# Fitting an antibody to an NTF2 fold immunity protein

A leucine, flanked by a methionine and a pair of glycines, marks a loop on the NTF2 fold immunity protein of Mucilaginibacter. This loop, a neighboring helical stretch and the end of the chain form the target site for an antibody Fv. Every structure described here, and every gain or loss in binding, is computed rather than measured.

Target: MKYLTFAFLILLPLFGHSQKRTLLGPKVAMDELKEALTNKKDKQVNVDKVISDKQTAIAVAEAILFKIYGKEQIINERPYEVYFVNDYWILNGTLPEKMLGGCFLIVLSAKDGKVVRLTHYK

Starting design: VH: QVQLLESGAVLARPGTSVKISCKASGFTLSRSQIHWVKQRPGQGLEWIGGNSLIRDKKMYDPKFQGRVTITADTSTSTVFMELSSLRSEDTAVYYCARVDRGTLDYWGQGTLVTVSS VL: DIQMTQSPSSLSASVGDRVTITCKASQDIKNYLSWYQQKPEKAPKSLIYYAKRLEDGVPSRFSGSGSGTDYTLTISSLQPEDFATYYCLQLFGKPSTFGGGTKVEIK

The two are predicted to dock like this:
């Protein structure tokens, strides 16, 4: 019985193809970068780790690996080995027993997402 | 910068052995793969075998198995290939090469082995 | 063993020509194919990896294409420094195997 009227309100934006967005612009972007690099007091709020689980680690790793090595090659190195050690995610591609050519290694800081190591010669 | 430096040319008698060295610099050998490639004079490239040091795994083409031994000394960043029971068809240039991204991206300069009859 | 059939074994071409070299694998190698250039008395040089990705510093006139069993190296406008022997290599299965090579000669 509640809120059939809310579904009706959701359909109103169909004419909103040109709904404008407030853009802050490139000058603000440069100021935000400068602030982020120089002011350590305004860091992450209430987050101990930005990569807190295996699923997130795989998603972050694949986003980087697909761009650098190609999606098809990286998918062929599934299933990955995935380990969490001392607040780092360690991911290795795998190869079938008969296959050569190396596979990837990526090491990510769980705390801030920094790429600590990235290679493809294992 | 990545480098693979091979040992000098060898003149050998039939039935003897030769051991070629390949010294690596600019990368961590113990976490890499090194492959060996043969090229007879005027002929094409032929894969001999490879060593994945991180996996502690060696692979050989069956036609070389039993005569070729690939080893490594990580303390000196050096990989070795030993070929025994030398024959005239073993006269060739022997290359070491690093595997990266499914390719042999850096190659040694090659070692000429000449087997005198 | 995976057999790599490379053709032609040699070709003659002029500067500016488009050159096409093919490698056919005896089974699907899932783009684990690389191309090498070799000049006389020199070690091979990696040109293309994973079928179509250019190595750093390789001129854009080189391109790779294909999938499955059929792969092609193309030089869009042949230059004087491109006269060399070209090889494909599969790193999909052991033993790894090279194609027989293609010698590109000046006409």
């Amino acid at each position: 019985m509640k809120y059939l009227t809310f579904a009706f309100l959701i359909l109103l934006p169909l004419f909103g193809h040109s709904q404008k967005r407030t853009l802050l612009g490139p000058k603000v972007a440069m100021d935000e970068l400068k602030e982020a690099l120089t002011n350590k007091k305004d860091k992450q709020v209430n987050v101990d780790k930005v990569i807190s689980d295996k699923q997130t680690a795989i998603a972050v790793a694949e986003a980087i690996l697909f761009k650098i090595y190609g999606k098809e090659q990286i998918i062929n190195e599934r299933p990955y080995e995935v380990y969490f050690v001392n607040d780092y995610w360690i991911l290795n591609g795998t190869l079938p027993e008969k296959m050569l050519g190396g596979c990837f290694l990526i090491v990510l800081s769980a705390k801030d997402g920094k790429v600590v190591r990235l290679t493809h010669y294992k | 910068q990545v480098q693979l430096l091979e040992s000098g040319a060898v003149l050998a008698r039939p039935g003897t052995s030769v051991k070629i060295s390949c010294k690596a610099s600019g990368f961590t050998l113990s976490r890499s793969q090194i492959h060996w490639v043969k090229q007879r004079p005027g002929q094409g490239l032929e894969w001999i075998g490879g060593n994945s040091l991180i996996r502690d795994k060696k692979m050989y083409d069956p036609k070389f198995q039993g005569r070729v031994t690939i080893t490594a000394d990580t303390s000196t960043s050096t990989v070795f290939m030993e070929l025994s029971s030398l024959r005239s068809e073993d006269t060739a240039v022997y290359y070491c090469a690093r595997v990266d991204r499914g390719t042999l991206d850096y190659w040694g300069q090659g070692t000429l082995v000449t087997v005198s009859s | 063993d995976i057999q790599m059939t490379q053709s032609p074994s040699s070709l003659s071409a002029s500067v500016g020509d488009r050159v096409t070299i093919t490698c056919k694998a005896s089974q699907d190698i899932k783009n684990y194919l690389s191309w090498y250039q070799q000049k006389p008395e020199k070690a091979p040089k990696s040109l293309i990896y994973y079928a179509k990705r250019l190595e750093d510093g390789v001129p854009s006139r080189f391109s790779g294409s294909g999938s499955g069993t059929d792969y092609t190296l193309t030089i869009s406008s042949l230059q004087p420094e491109d006269f060399a022997t070209y090889y494909c290599l599969q790193l999909f299965g052991k033993p790894s195997t090279f194609g027989g090579g293609t010698k590109v000669e000046i006409k």

Numbering is sequential along each chain. H: and L: mark the binder's heavy and light chains, and unprefixed residues belong to the target. Each candidate is made from, and compared with, the best design so far, called the template.

## Candidate 1

Do threonine in place of L:Tyr32, arginine in place of L:Tyr50 and leucine in place of L:Phe92 bring a gain in affinity?

Result: No, predicted affinity falls. In the starting design, L:Tyr32 and L:Phe92 rest against Met99, while L:Tyr50 lies on the helical residues Glu72 and Gln73 and hydrogen-bonds to Asn76. The candidate has no reliable bound structure. Losing broad aromatic surfaces is a plausible cause, but no single substitution can be blamed. The template stays.

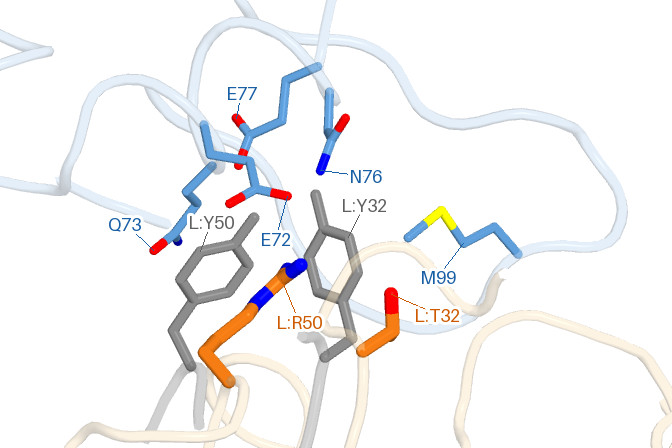
Arginine in place of L:Tyr50 and threonine in place of L:Tyr32 near Glu72, Gln73, Asn76 and Met99, with old side chains gray, new ones orange and target residues blue. Here and below, any dashes link polar atoms that lie close in one sampled model; the text follows the consensus of the predictions, so the two can differ.

## Candidate 2

Does alanine in place of L:Lys94 make a better binder than the template?

Result: Yes, it is predicted to bind better. The CDR-L3 lysine only grazes Lys98, whereas alanine's backbone hydrogen-bonds with that residue's backbone. Removing a long, positive side chain beside another lysine probably lets the main chains approach. The alanine is carried forward.

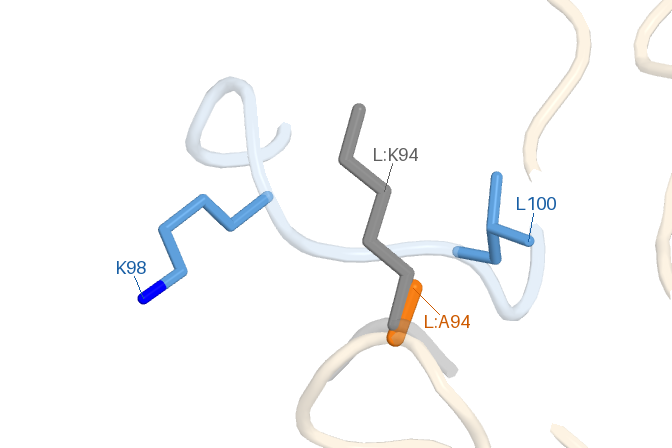
Alanine in place of L:Lys94, with Lys98 and Leu100.

## Candidate 3

In what direction, if any, does tyrosine in place of L:Ser96 move binding?

Result: Downward, by prediction. This CDR-L3 serine has no consistent target contact, and the tyrosine candidate cannot be placed with confidence, so contacts do not explain the loss. The ring may be hard to accommodate in these particular surroundings. The template keeps serine.

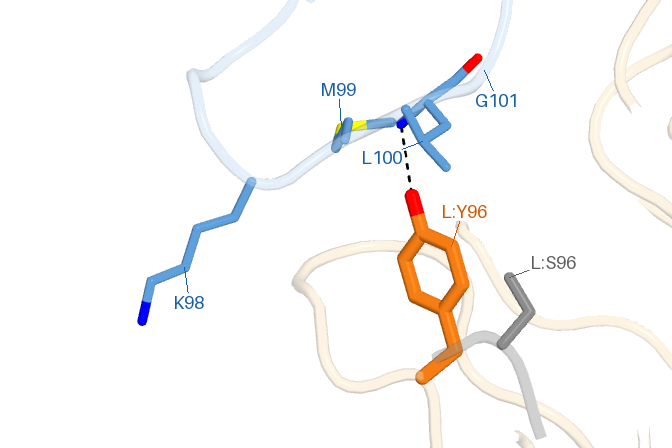
Tyrosine in place of L:Ser96, with the loop from Lys98 to Gly101.

## Candidate 4

Does phenylalanine in place of L:Tyr50 make a poorer binder?

Result: No, modelled binding improves. Removing the hydroxyl from this CDR-L2 ring gives up the hydrogen bond to Asn76 but preserves the packing against Glu72 and Gln73. The ring seems to be the useful part, and the hydroxyl's bond may not repay the cost of shedding water. Phenylalanine joins the template.

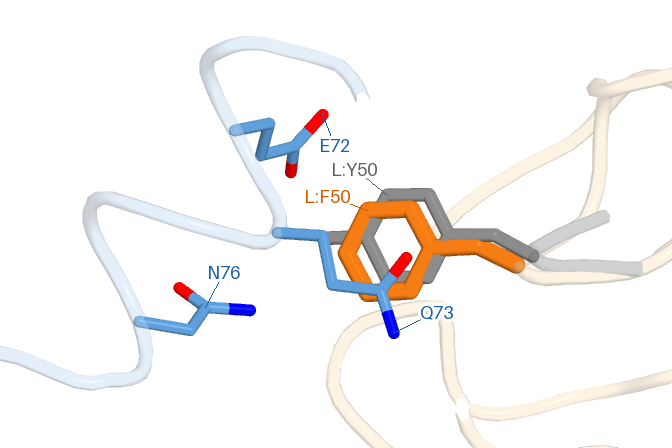
Phenylalanine in place of L:Tyr50, with Glu72, Gln73 and Asn76.

## Candidate 5

Do glutamine in place of H:Arg31 and arginine in place of H:Gly102 let the binder engage more strongly?

Result: No, it is expected to engage less strongly. Glutamine removes a CDR-H1 positive charge near Lys122. In CDR-H3, arginine trades glycine's backbone bond with Gly101 for packing against Leu95 and Met99 and a hydrogen bond to the Gly102 backbone.

The binder also shifts, bringing H:Arg98 near the like-charged Lys122 and parting H:Ile54 from Lys122, H:Val99 from Gly101 and H:Arg101 from Tyr69. The new contacts apparently fail to compensate, and neither substitution is kept.

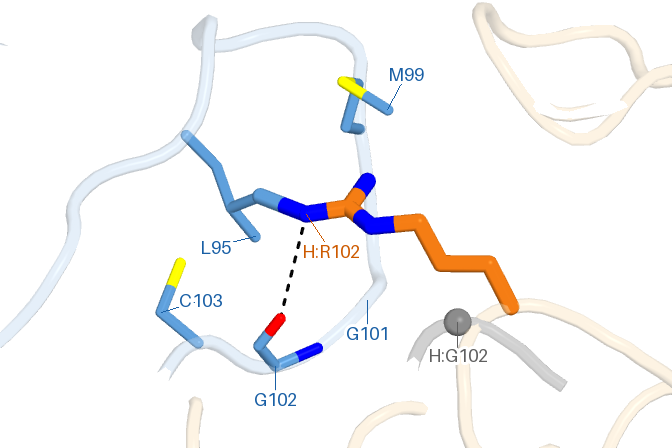
Arginine in place of H:Gly102, with Leu95, Met99, Gly101 and Gly102.

## Candidate 6

Are isoleucine in place of H:Arg31 and isoleucine in place of L:Phe50 likely to hurt the interaction?

Result: Yes, the predicted harm is large. The arginine near Lys122 goes, but so does the ring against Glu72 and Gln73, and no dependable structure emerges. Branched isoleucine may be a poor stand-in for a flat ring, though the two effects cannot be separated. The template stands.

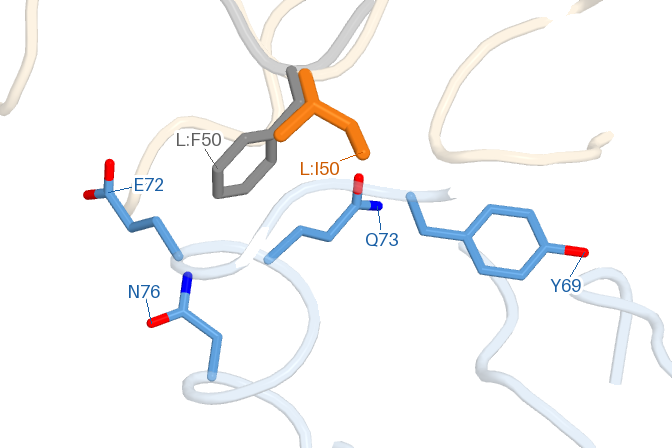
Isoleucine in place of L:Phe50, overlaid on the template's pose, with Tyr69, Glu72, Gln73 and Asn76.

## Candidate 7

Is tyrosine in place of H:Arg101 a gain-of-affinity substitution?

Result: No, it reduces computed affinity. Both CDR-H3 residues touch Tyr69 and His120 and pair with the His120 backbone. Tyrosine also reaches Gly102 and Cys103 and hydrogen-bonds to Glu77, while H:Asp100 gains a bond to His120.

However, the arginine's backbone bond to Gln73 disappears, and both L:Asn31 and L:Phe50 lose hold of Glu72. That grip on the helix may be worth more than the added contacts. Arginine stays.

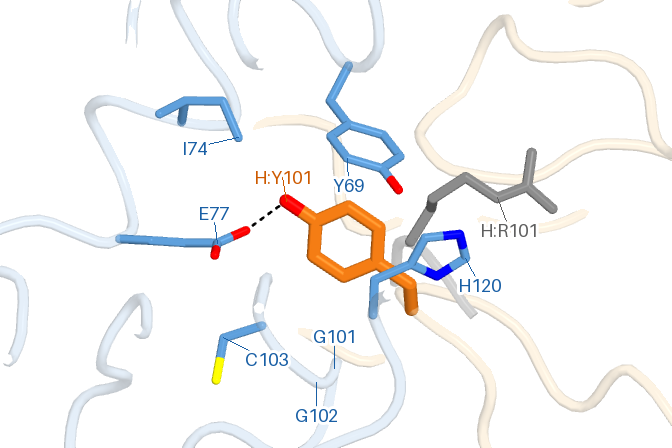
Tyrosine in place of H:Arg101, with Tyr69, Glu77, Gly102, Cys103 and His120.

## Candidate 8

With glycine in place of L:Phe50, is the binder better than the template?

Result: No, it is predicted to be poorer. Where the ring covers Glu72 and Gln73, glycine scarcely reaches Gln73, and H:Arg101 loses its bond there too. New heavy-chain contacts with His120 and Tyr121 seem unable to replace the ring's packing. Phenylalanine stays.

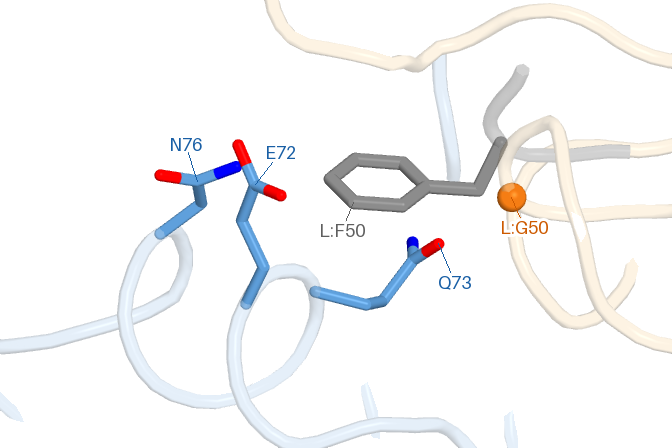
Glycine in place of L:Phe50, with Glu72, Gln73 and Asn76.

## Candidate 9

Which way, if any, does binding move with glutamine in place of L:Asn31, proline in place of L:Phe50 and histidine in place of L:Ala94?

Result: Predicted binding moves sharply downward. The substitutions touch every light-chain CDR, putting at risk the L:Asn31 hydrogen bond to Glu72, the ring on the helix and the backbone pairing with Lys98. Without a trustworthy structure, the damage cannot be apportioned. None is carried forward.

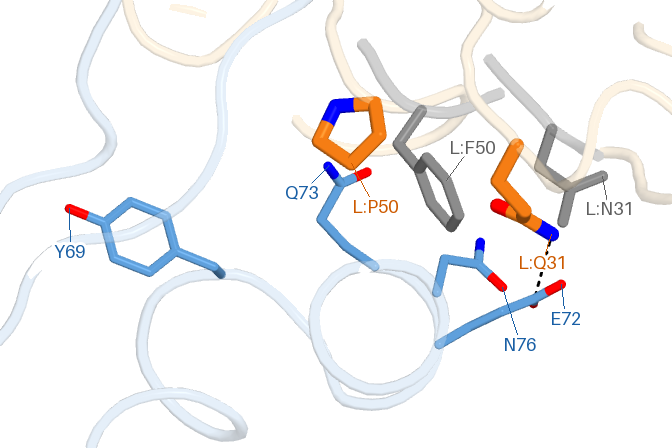
Proline in place of L:Phe50 and glutamine in place of L:Asn31, with Tyr69, Glu72, Gln73 and Asn76.

## Candidate 10

Is the candidate with tyrosine in place of H:Arg55 and histidine in place of H:Gly102 a poorer binder?

Result: No, it is computed to be a better one. In CDR-H2, arginine's bond to the Lys122 backbone gives way to a ring lying against Leu95, Gly101 and Gly102. Histidine hydrogen-bonds to the backbones of both target glycines, where H:Gly102 bonds only to Gly101. Glycines leave their backbone accessible, which plausibly suits flat side chains.

The binder shifts and sheds the same packing as in candidate 5, but here H:Asp100 gains a salt bridge with Lys122, perhaps offsetting the nearby H:Arg98, and H:Ser52 meets Leu100. Both substitutions enter the template, with the credit undivided.

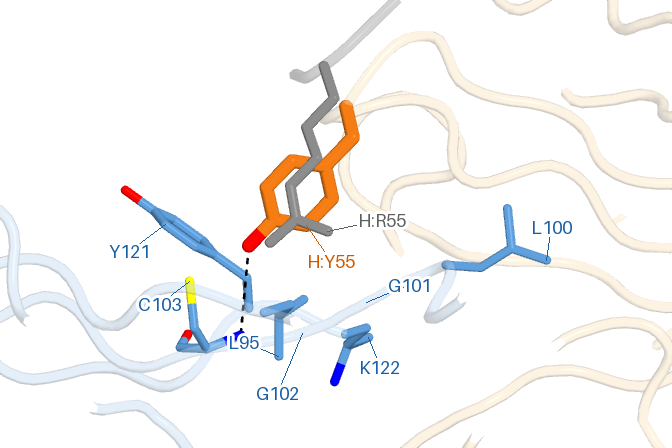
Tyrosine in place of H:Arg55, with Leu95, Gly101, Gly102 and Lys122.

## Candidate 11

Does the binder engage more strongly with arginine in place of H:Tyr55 and tyrosine in place of H:Arg101?

Result: No, far less strongly in the prediction. The restored arginine merely brushes Leu95 and Gly101, while H:Ser52 loses its packing against Leu100 and L:Phe50 leaves Glu72. H:Tyr101 does reach Tyr69 and His120, but this seems poor compensation for a looser hold on loop and helix. The template is unchanged.

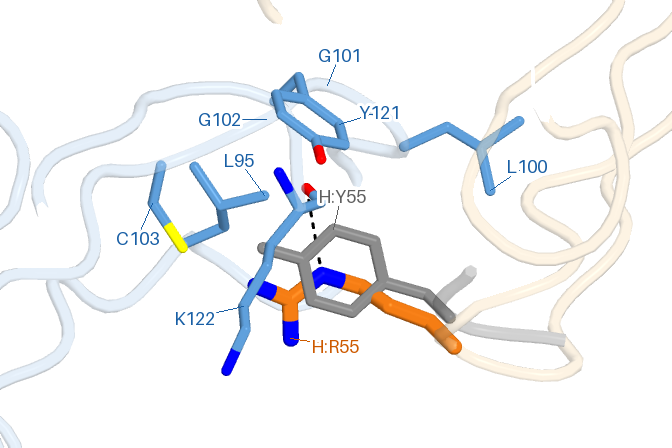
Arginine in place of H:Tyr55, with Leu95, Leu100, Gly101 and Gly102.

## Candidate 12

Is tyrosine in place of H:Arg101, alone on the present template, likely to hurt the interaction?

Result: Yes, modelled binding weakens. The arginine now has no consistent target contact, whereas tyrosine rests against Tyr69 and His120, so the contacts leave the loss unexplained. Arginine stays. The steeper fall in candidate 11, which differs only at H:55, suggests that H:Tyr55 contributes in its own right.

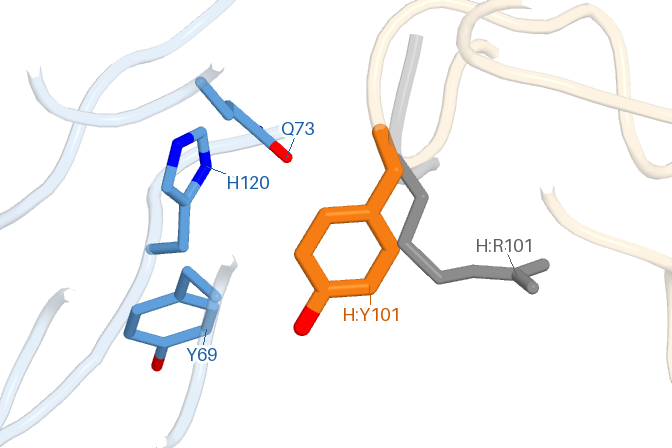
Tyrosine in place of H:Arg101, with Tyr69, Gln73 and His120.

## Candidate 13

Is affinity gained with phenylalanine in place of H:Gln33, serine in place of L:Tyr32 and tyrosine in place of L:Ala94?

Result: No, predicted affinity drops steeply. In the template, H:Gln33 touches Leu100 and bonds to the Lys122 backbone, L:Tyr32 lies against Asn76 and Met99, and L:Ala94 pairs with Lys98. Changing side-chain size at all these points may spoil the fit around the loop, but no credible structure is available to confirm it. The template stays.

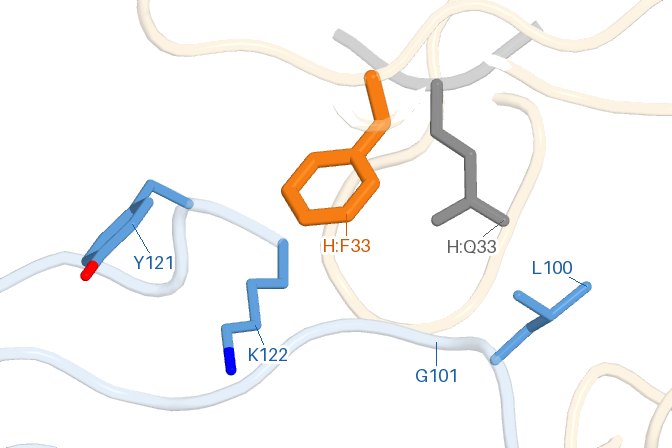
Phenylalanine in place of H:Gln33, with Leu100, Gly101, Tyr121 and Lys122.

## Candidate 14

Do glutamate in place of H:Arg31, asparagine in place of H:Ser52 and tyrosine in place of L:Ser96 make a better binder?

Result: Yes, it is predicted to be better, and all three are kept. Asparagine preserves serine's hydrogen bond to the Leu100 backbone and adds one to the Lys122 backbone. Glutamate, like the arginine, only skims Lys122, though its charge should suit that neighbor better. L:Phe92 gains contact with Met99, while H:Tyr55 leaves Leu95.

L:Tyr96 bonds to the Leu100 backbone, where serine makes no lasting contact. Since it lowers predicted binding in candidate 3, either its new surroundings suit it or its companions outweigh its cost.

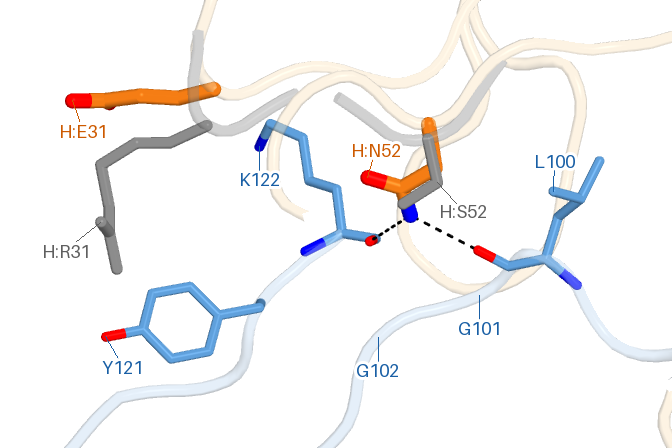
Asparagine in place of H:Ser52 and glutamate in place of H:Arg31, with Leu100, Tyr121 and Lys122.

## What the target wants

Candidate 14 is the best design overall. It is predicted to bind far better than the start, with moderate confidence in its modelled interface.

Final design: VH: QVQLLESGAVLARPGTSVKISCKASGFTLSESQIHWVKQRPGQGLEWIGGNNLIYDKKMYDPKFQGRVTITADTSTSTVFMELSSLRSEDTAVYYCARVDRHTLDYWGQGTLVTVSS VL: DIQMTQSPSSLSASVGDRVTITCKASQDIKNYLSWYQQKPEKAPKSLIYFAKRLEDGVPSRFSGSGSGTDYTLTISSLQPEDFATYYCLQLFGAPYTFGGGTKVEIK

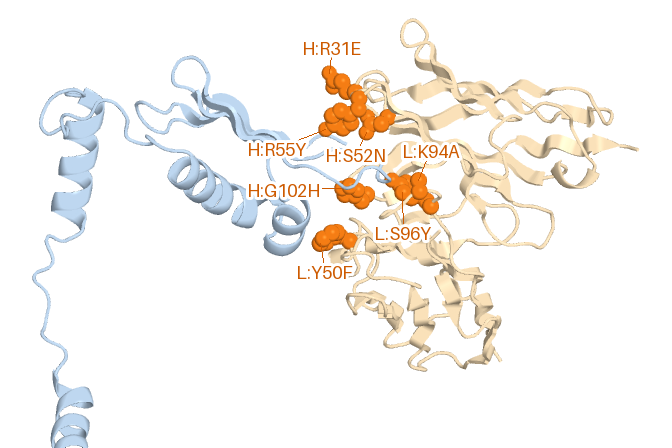
The whole final complex, with the target pale blue, the binder pale orange and side chains that differ from the start as orange spheres.

The predictions favor surrounding the loop's hydrophobic side chains while hydrogen-bonding to its backbone. H:Gln33, H:His35 and H:Met59 gather around Leu100, and the aromatic L:Tyr32 and L:Phe92 cover Met99. A small residue at L:94 allows pairing with Lys98, and the donors H:Asn52, H:Lys57 and L:Tyr96 reach the loop's main chain. Beside the glycines, the favored design carries the flat rings of H:Tyr55 and H:His102. Support for H:Asn52, H:His102 and L:Tyr96 comes only from combinations.

On the helix, the predictions favor phenylalanine at L:50, with L:Asn31 bonding to Glu72. At the chain end, the acidic H:Asp100 meets Lys122. They disfavor removing the ring at L:50, replacing several light-chain contact residues at once, and putting tyrosine in place of H:Arg101, despite the extra contacts it makes.